The target is a CheW-like domain-containing protein from Halieaceae, possibly a single domain of it. The starting design is a 65-residue minibinder with three helices.

Target: MTNRAGYPCIALPCSASRLWLIPQICLGEIVTLATAQELPPAQIFWRGELVPVVDFGAGEQAGWRDSRTGSGLVAVILGQEGQSCRFWGLALRGAGLGVVTLAGAEPEDLPEALQDYACAAFRLHDTVYQIPDLAAVQRAIGEGILVSPEAAHGHQLEQ

Starting design: SIAEILQRFIENPRSMRREEFEELIDEIEEELERDADSPLGRLLRLIFVEPIRYNIDVYFEERDR

A model of the two together, with the target as the first chain:
């Protein structure tokens, strides 16, 4: 298989119940963070900039950190030019990270599964994906809205 | 057809000038409008066209650094 056939989109597990599907062009990097902490950092330093990190899985029983490796993953999203961030990070939790091909796919529109910050939900290959509204997510980060409840420290997007 | 549209989405902009990539995306969107009623056509627009246009400025800035 050529590289052209293998990279149509990326599945990003945001939480146990939230699996995003985005095109590869939107992904800057999957960063591996070696850490003793069970929660993702509120910010990471990436390519000379502080990048806010969103954690949709804050408060879940499973931690962000993988105990087998001693690390956690953050996907850096290349966003739209804006006032507070043009890159933003997404804490990845659970399984499902990978490349998803749409070739030969027969998607099933599943509007009843739609979650906040998504513009559509589909079933592909027996898996439910959310198609994120990336502009809405970035806007919520910049407004200080998109954070975990007060009990989770990962929601503090301090500048 | 949808299969032909999907084949065009596997092209990677790493070797394209920005203007060429923008033209490709416009062509793909026009083809998707001809199939706008299908669930797959909607999916392709929402997952590829809209997000690409969302990040295109930053993508090319970062590619060129």
């Amino acid at each position: 298989m050529t590289n052209r056939a293998g990279y149509p989109c990326i599945a990003l597990p945001c939480s146990a119940s939230r699996l995003w599907l985005i095109p590869q062009i939107c992904l800057g990097e999957i960063v591996t963070l070696a850490t003793a902490q069970e929660l993702p950092p509120a910010q990471i330093f990436w390519r000379g900039e502080l990048v806010p990190v969103v954690d949709f899985g804050a408060g879940e029983q499973a931690g962000w950190r993988d105990s087998r490796t001693g690390s956690g993953l953050v996907a850096v999203i290349l966003g739209q030019e804006g006032q507070s961030c043009r890159f933003w990070g997404l804490a990845l939790r659970g399984a499902g990270l990978g490349v998803v091909t749409l070739a030969g796919a027969e998607p099933e529109d599943l509007p009843e599964a739609l979650q906040d910050y998504a513009c559509a939900a589909f079933r592909l290959h027996d898996t439910v994906y959310q198609i994120p509204d990336l502009a809405a997510v970035q806007r919520a980060i910049g407004e200080g809205i998109l954070v975990s409840p007060e009990a989770a420290h990962g929601h503090q997007l301090e500048q | 057809s949808i299969a032909e549209i999907l084949q065009r989405f596997i092209e990677n902009p790493r070797s394209m000038r920005r203007e060429e990539f923008e033209e490709l995306i416009d062509e793909i969107e026009e083809e998707l409008e001809r199939d706008a009623d299908s669930p797959l056509g909607r999916l392709l627009r929402l997952i590829f066209v809209e997000p690409i246009r969302y990040n295109i400025d930053v993508y090319f800035e970062e590619r060129d650094r």

Helix 3 makes most of the contacts. Its L43, L46, I47 and F48 cover a hydrophobic target patch that includes C9, F122 and I131. Further along, the binder's Y54, N55 and V58 lie around target L78 and G79, and E61 and E62 pair with target arginines.

Every structure and binding outcome here is computed rather than measured. Each variant is built on, and compared with, the best design so far, called the template.

## Variant 1

What does A3L/Q7N/P13S/E62V do to the starting design?

Result: The modelled interaction gets stronger, and this becomes the template. V62 gives up glutamate's salt bridges to target R47 and R86, but still touches F87 and hydrogen-bonds to R47 through its own backbone. N7 reaches target R4, while L3 and S13 make no lasting contact. The salt bridges seem dispensable, though no single swap can be credited.

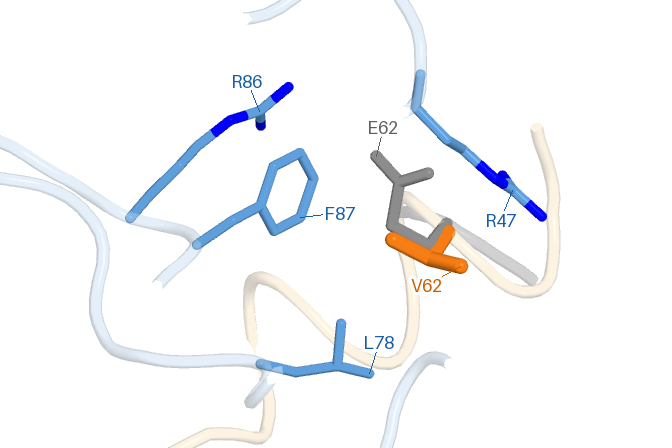
E62V beside target R47, R86 and F87, with the old side chain gray, the new one orange and target residues blue. The close-ups each come from a single predicted structure, whose polar contacts are dashed; the description keeps to bonds found in a majority of the models.

## Variant 2

What follows from P39L, in helix 3?

Result: This swap strengthens the modelled interaction and is carried forward. Proline had no steady partner, whereas leucine lies against the target loop of P107, E108 and D109. The added packing probably helps, and leucine also suits a helix better.

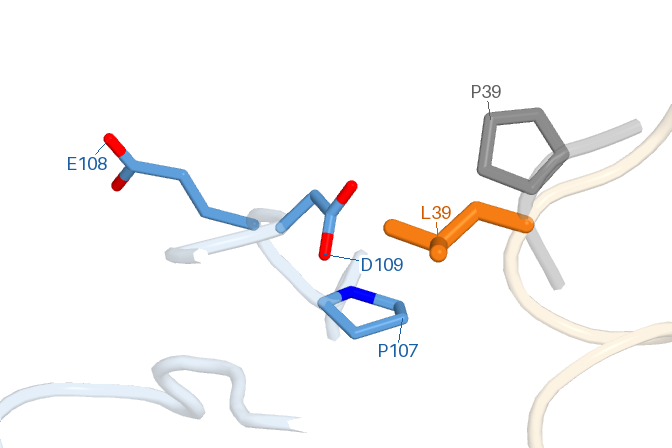
P39L with target P107, E108 and D109.

## Variant 3

How does F21T/L43M/I47P/F48E fare?

Result: The modelled interaction is far weaker, with no reliable pose. In the template, F21 touches target I25, and the other three cover the patch around target C9 and I131. Proline may disrupt helix 3, and glutamate would put a charge against nonpolar surface.

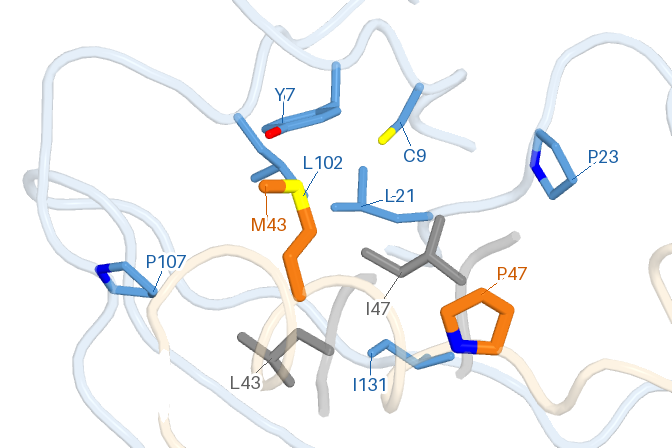
L43M/I47P laid onto the template's pose, near target C9, P107 and I131.

## Variant 4

What happens with L6T/P51F/Y59F/V62T?

Result: The modelled interaction weakens sharply. Where P51 touched only target P23, phenylalanine also reaches I22, I131, P132 and L134, but the binder's F48 loses target C9 and P23. The other swaps largely keep their partners. The bulky ring may be displacing useful packing.

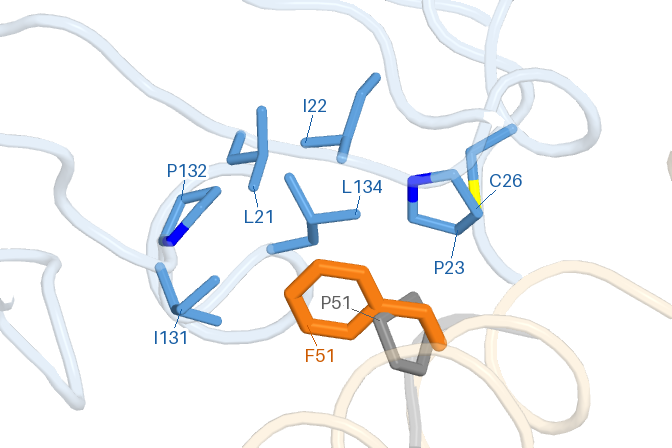
P51F among target I22, P23, I131 and L134.

## Variant 5

Does N55V change anything?

Result: The modelled interaction holds about steady, and the template stays. Valine cannot make asparagine's hydrogen bonds to the backbone of target I25 and L78, but still fits against C26, L78 and G79. Nonpolar packing apparently compensates.

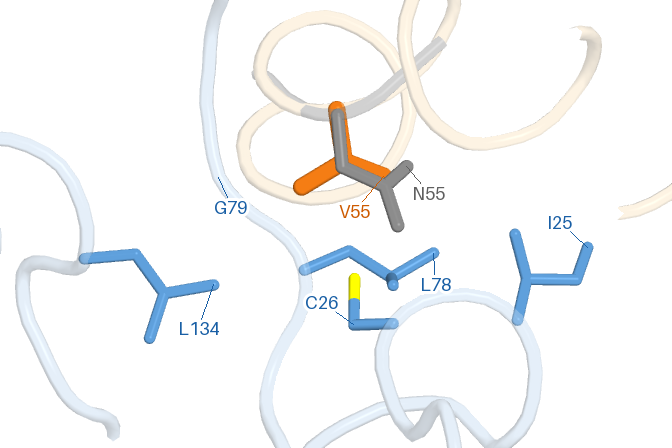
N55V with target I25, C26, L78 and G79.

## Variant 6

Where does L46F/P51E/D57R/V58N lead?

Result: It leaves a much weaker modelled interaction and no dependable pose. The template's L46 meets target C119 and I131, P51 meets P23, and V58 nestles around L78 and F87; D57 only grazes E81. Enlarging one nonpolar contact while making two others polar plausibly spoils the fit.

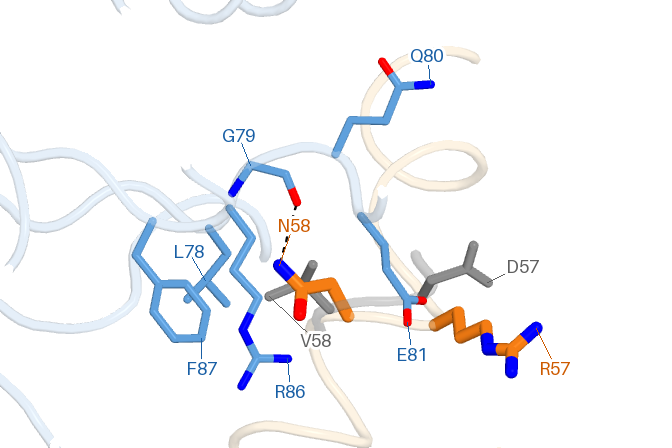
V58N/D57R near target L78, E81, R86 and F87.

## Variant 7

What is the effect of L6H/I52V/E61D?

Result: There is little change in the modelled interaction, so the template stands. H6 still touches target Y7, and the smaller V52 keeps I25 but loses P23. D61 retains the salt bridge to target R86 without sitting near the like-charged E81.

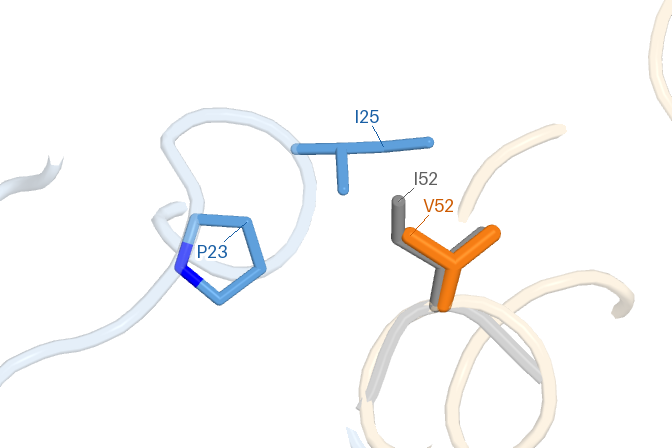
I52V beside target P23 and I25.

## Variant 8

How does the interface respond to I2M/N55Q/V58N/Y59F?

Result: The modelled interaction becomes much weaker, although M2 gains target Y7 and F59 gains L78. Q55 loses the hydrogen bond to target I25. N58 bonds to the backbone of target G79 and R86 but surrenders valine's packing on L78 through E81, which may be a poor trade.

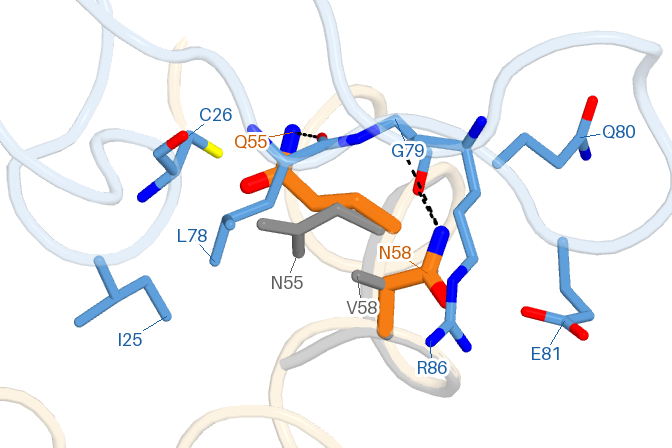
V58N/N55Q with target I25, L78, G79 and R86.

## Variant 9

What comes of L3E, in helix 1?

Result: The modelled interaction is essentially unchanged, and the swap is not kept. Glutamate touches target Y7 as leucine did and adds a hydrogen bond to the G6 backbone. This edge position seems to tolerate either chemistry.

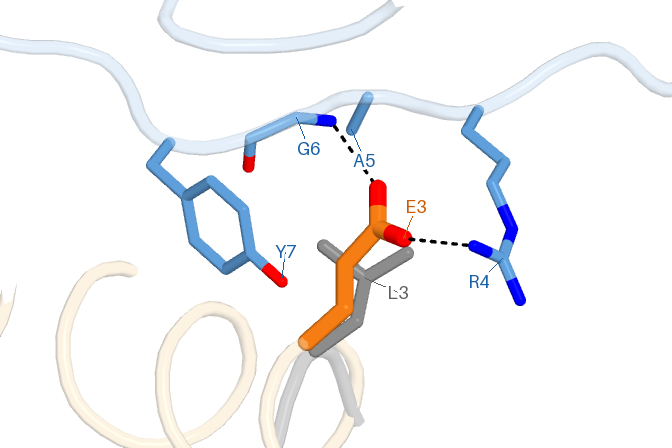
L3E beside target G6 and Y7.

## Variant 10

What does Y54W/V58Y/Y59M/V62E do?

Result: A far weaker modelled interaction follows. W54 lacks tyrosine's hydrogen bonds to target W88 and Q138. Y58 bonds to target R47 but loses the G79 to E81 stretch, and E62 merely brushes R47. M59 keeps target I25. The larger rings may not fit.

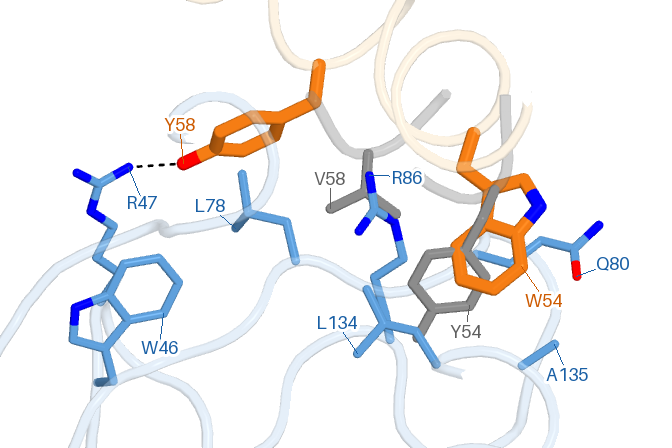
Y54W/V58Y among target R47, L78, Q80 and L134.

## Variant 11

How does L3E/F9L/I47L compare?

Result: The modelled interaction stays about level, and the template is retained. L47 keeps target C9 and I131 and adds L21 and I22, while L9 nearly lets go of target I25. E3 again bonds to target G6. A similarly sized aliphatic residue appears acceptable at 47.

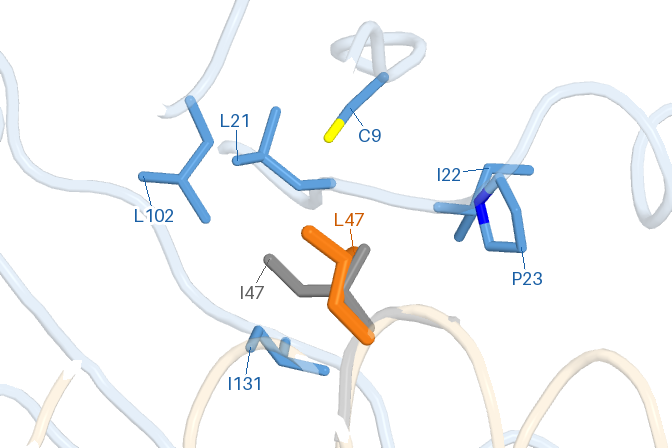
I47L among target C9, L21, I22 and I131.

## Variant 12

What happens with L39Y/I52K/Y54D/E61N?

Result: The modelled interaction is greatly weakened. The pose shifts, D54 and N61 have no steady partners, and K52 trades target I25 for C26. Y39 hydrogen-bonds to target D109, but that probably cannot offset losses such as the Y54 ring and the salt bridge to target R86.

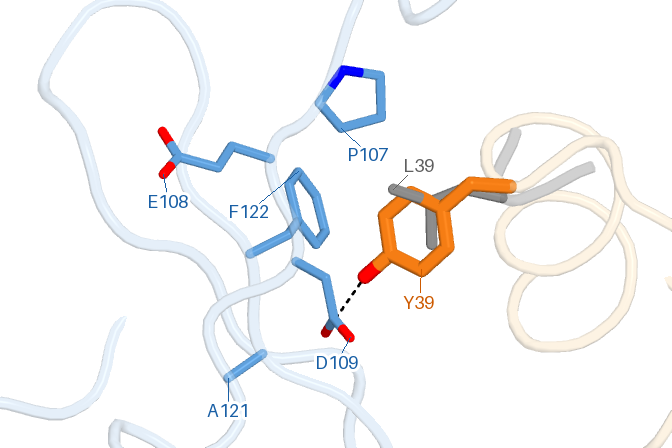
L39Y with target P107, D109 and F122.

## Variant 13

What follows from L39H/L43I/Y54L/D57M?

Result: These swaps make the modelled interaction far weaker. Of tyrosine's many target partners, L54 keeps only Q80, and I43 loses P107. H39 adds hydrogen bonds to the target loop's backbone and M57 touches target E81, but lost packing at 43 and 54 likely outweighs them.

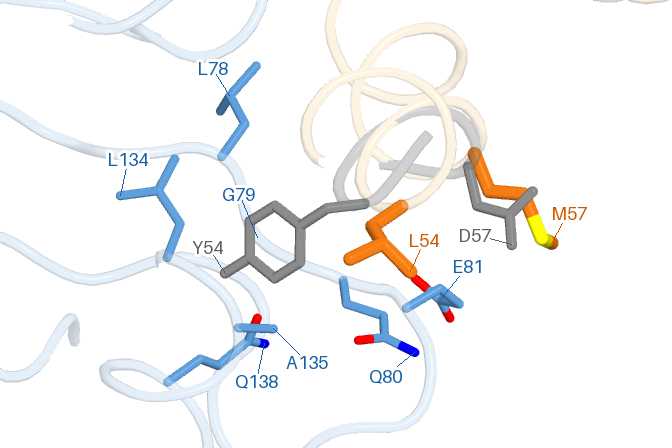
Y54L/D57M near target Q80, E81, L134 and Q138.

## Variant 14

How does L6A/L43A/I52T/R65I fare?

Result: The modelled interaction falls off steeply. A43 retains target F122 but reaches neither P107 nor I131. A6 loses target Y7, T52 loses P23, and I65 hardly meets R47. Shrinking several side chains probably leaves gaps.

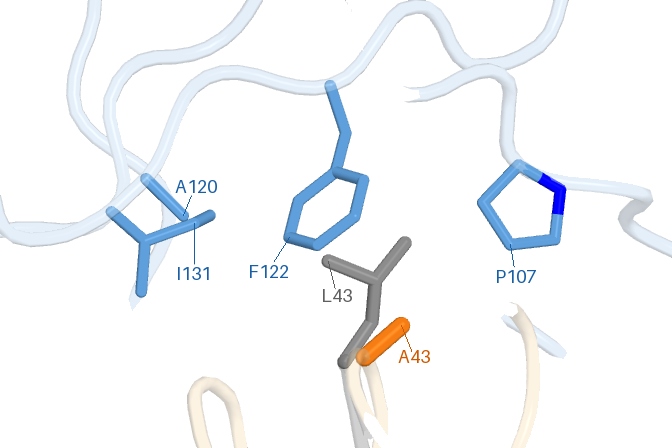
L43A with target P107, F122 and I131.

## Variant 15

What is the effect of F9Y/L43V/D57Y?

Result: The modelled interaction ends up much weaker. V43 keeps target F122 and loses P107 and I131. Y9 only skims target P23 and I25, and Y57 finds no steady partner. Leucine's reach at 43 may matter, although that position never changes alone.

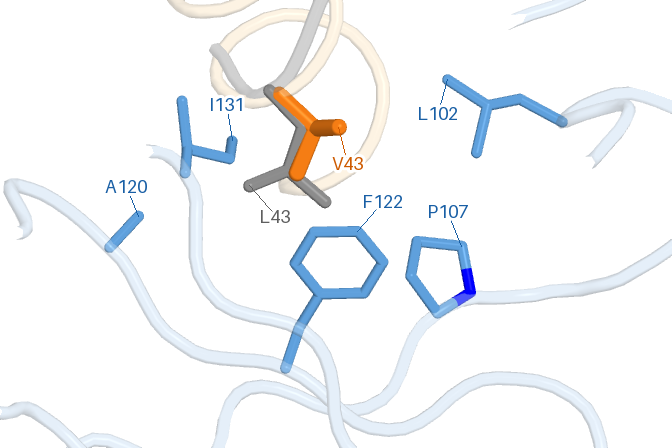
L43V with target P107, F122 and I131.

## Variant 16

Where does L6I/N55V/I56V lead?

Result: The modelled interaction grows stronger, and all three swaps are kept. I6 still meets target Y7, V55 packs as in variant 5, and V56, like I56, makes no steady contact. Elsewhere, the binder's E11 gains a salt bridge to target R4, S13 reaches I25 and I47 reaches P23. N55V alone was neutral, and the swapped residues' own contacts do not explain the gain.

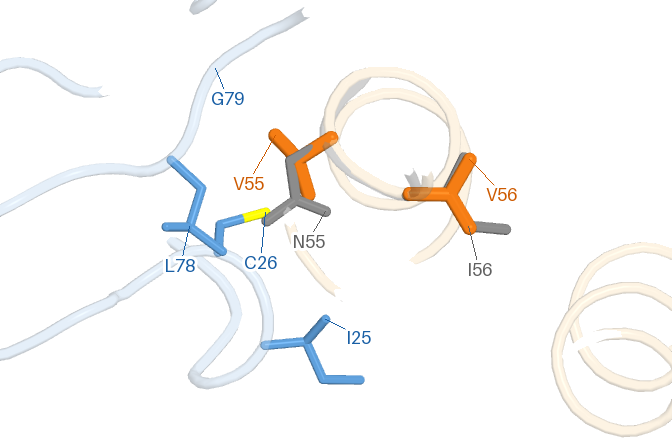
N55V/I56V near target I25, C26, L78 and G79.

## What the target wants

Variant 16 is the best design, carrying A3L/L6I/Q7N/P13S/P39L/N55V/I56V/E62V. Its interface is confidently predicted, and its modelled interaction is far stronger than the starting design's.

Final design: SILEIINRFIENSRSMRREEFEELIDEIEEELERDADSLLGRLLRLIFVEPIRYVVDVYFEVRDR

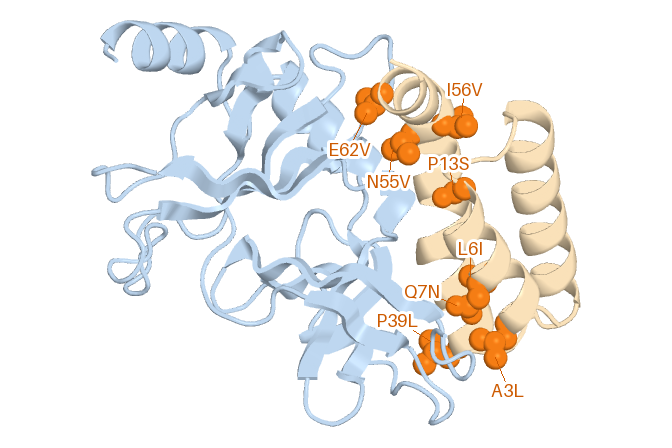
The final complex, with the target pale blue, the binder pale orange and side chains that differ from the start as orange spheres.

The predictions favor a largely nonpolar face on helix 3. Leucine at 39, against the target's P107 loop, is the one gain traced to a single swap. The target patch around C9, P23, F122 and I131 suits leucine at 43 and 46, isoleucine or leucine at 47, phenylalanine at 48 and compact proline at 51. Tyrosine at 54 offers both packing and a hydrogen bond to target Q138, while valine at 58 fits beside target L78 and F87.

Binder positions 3 and 6 are more forgiving. Position 55 accepts asparagine or valine, 61 either acid opposite target R86, and 62 valine.

The predictions argue against shortening L43, replacing Y54, putting polar or bulky residues at 51 or 58, and adding proline or charge at 47 and 48. These warnings are inferences from swaps made in groups.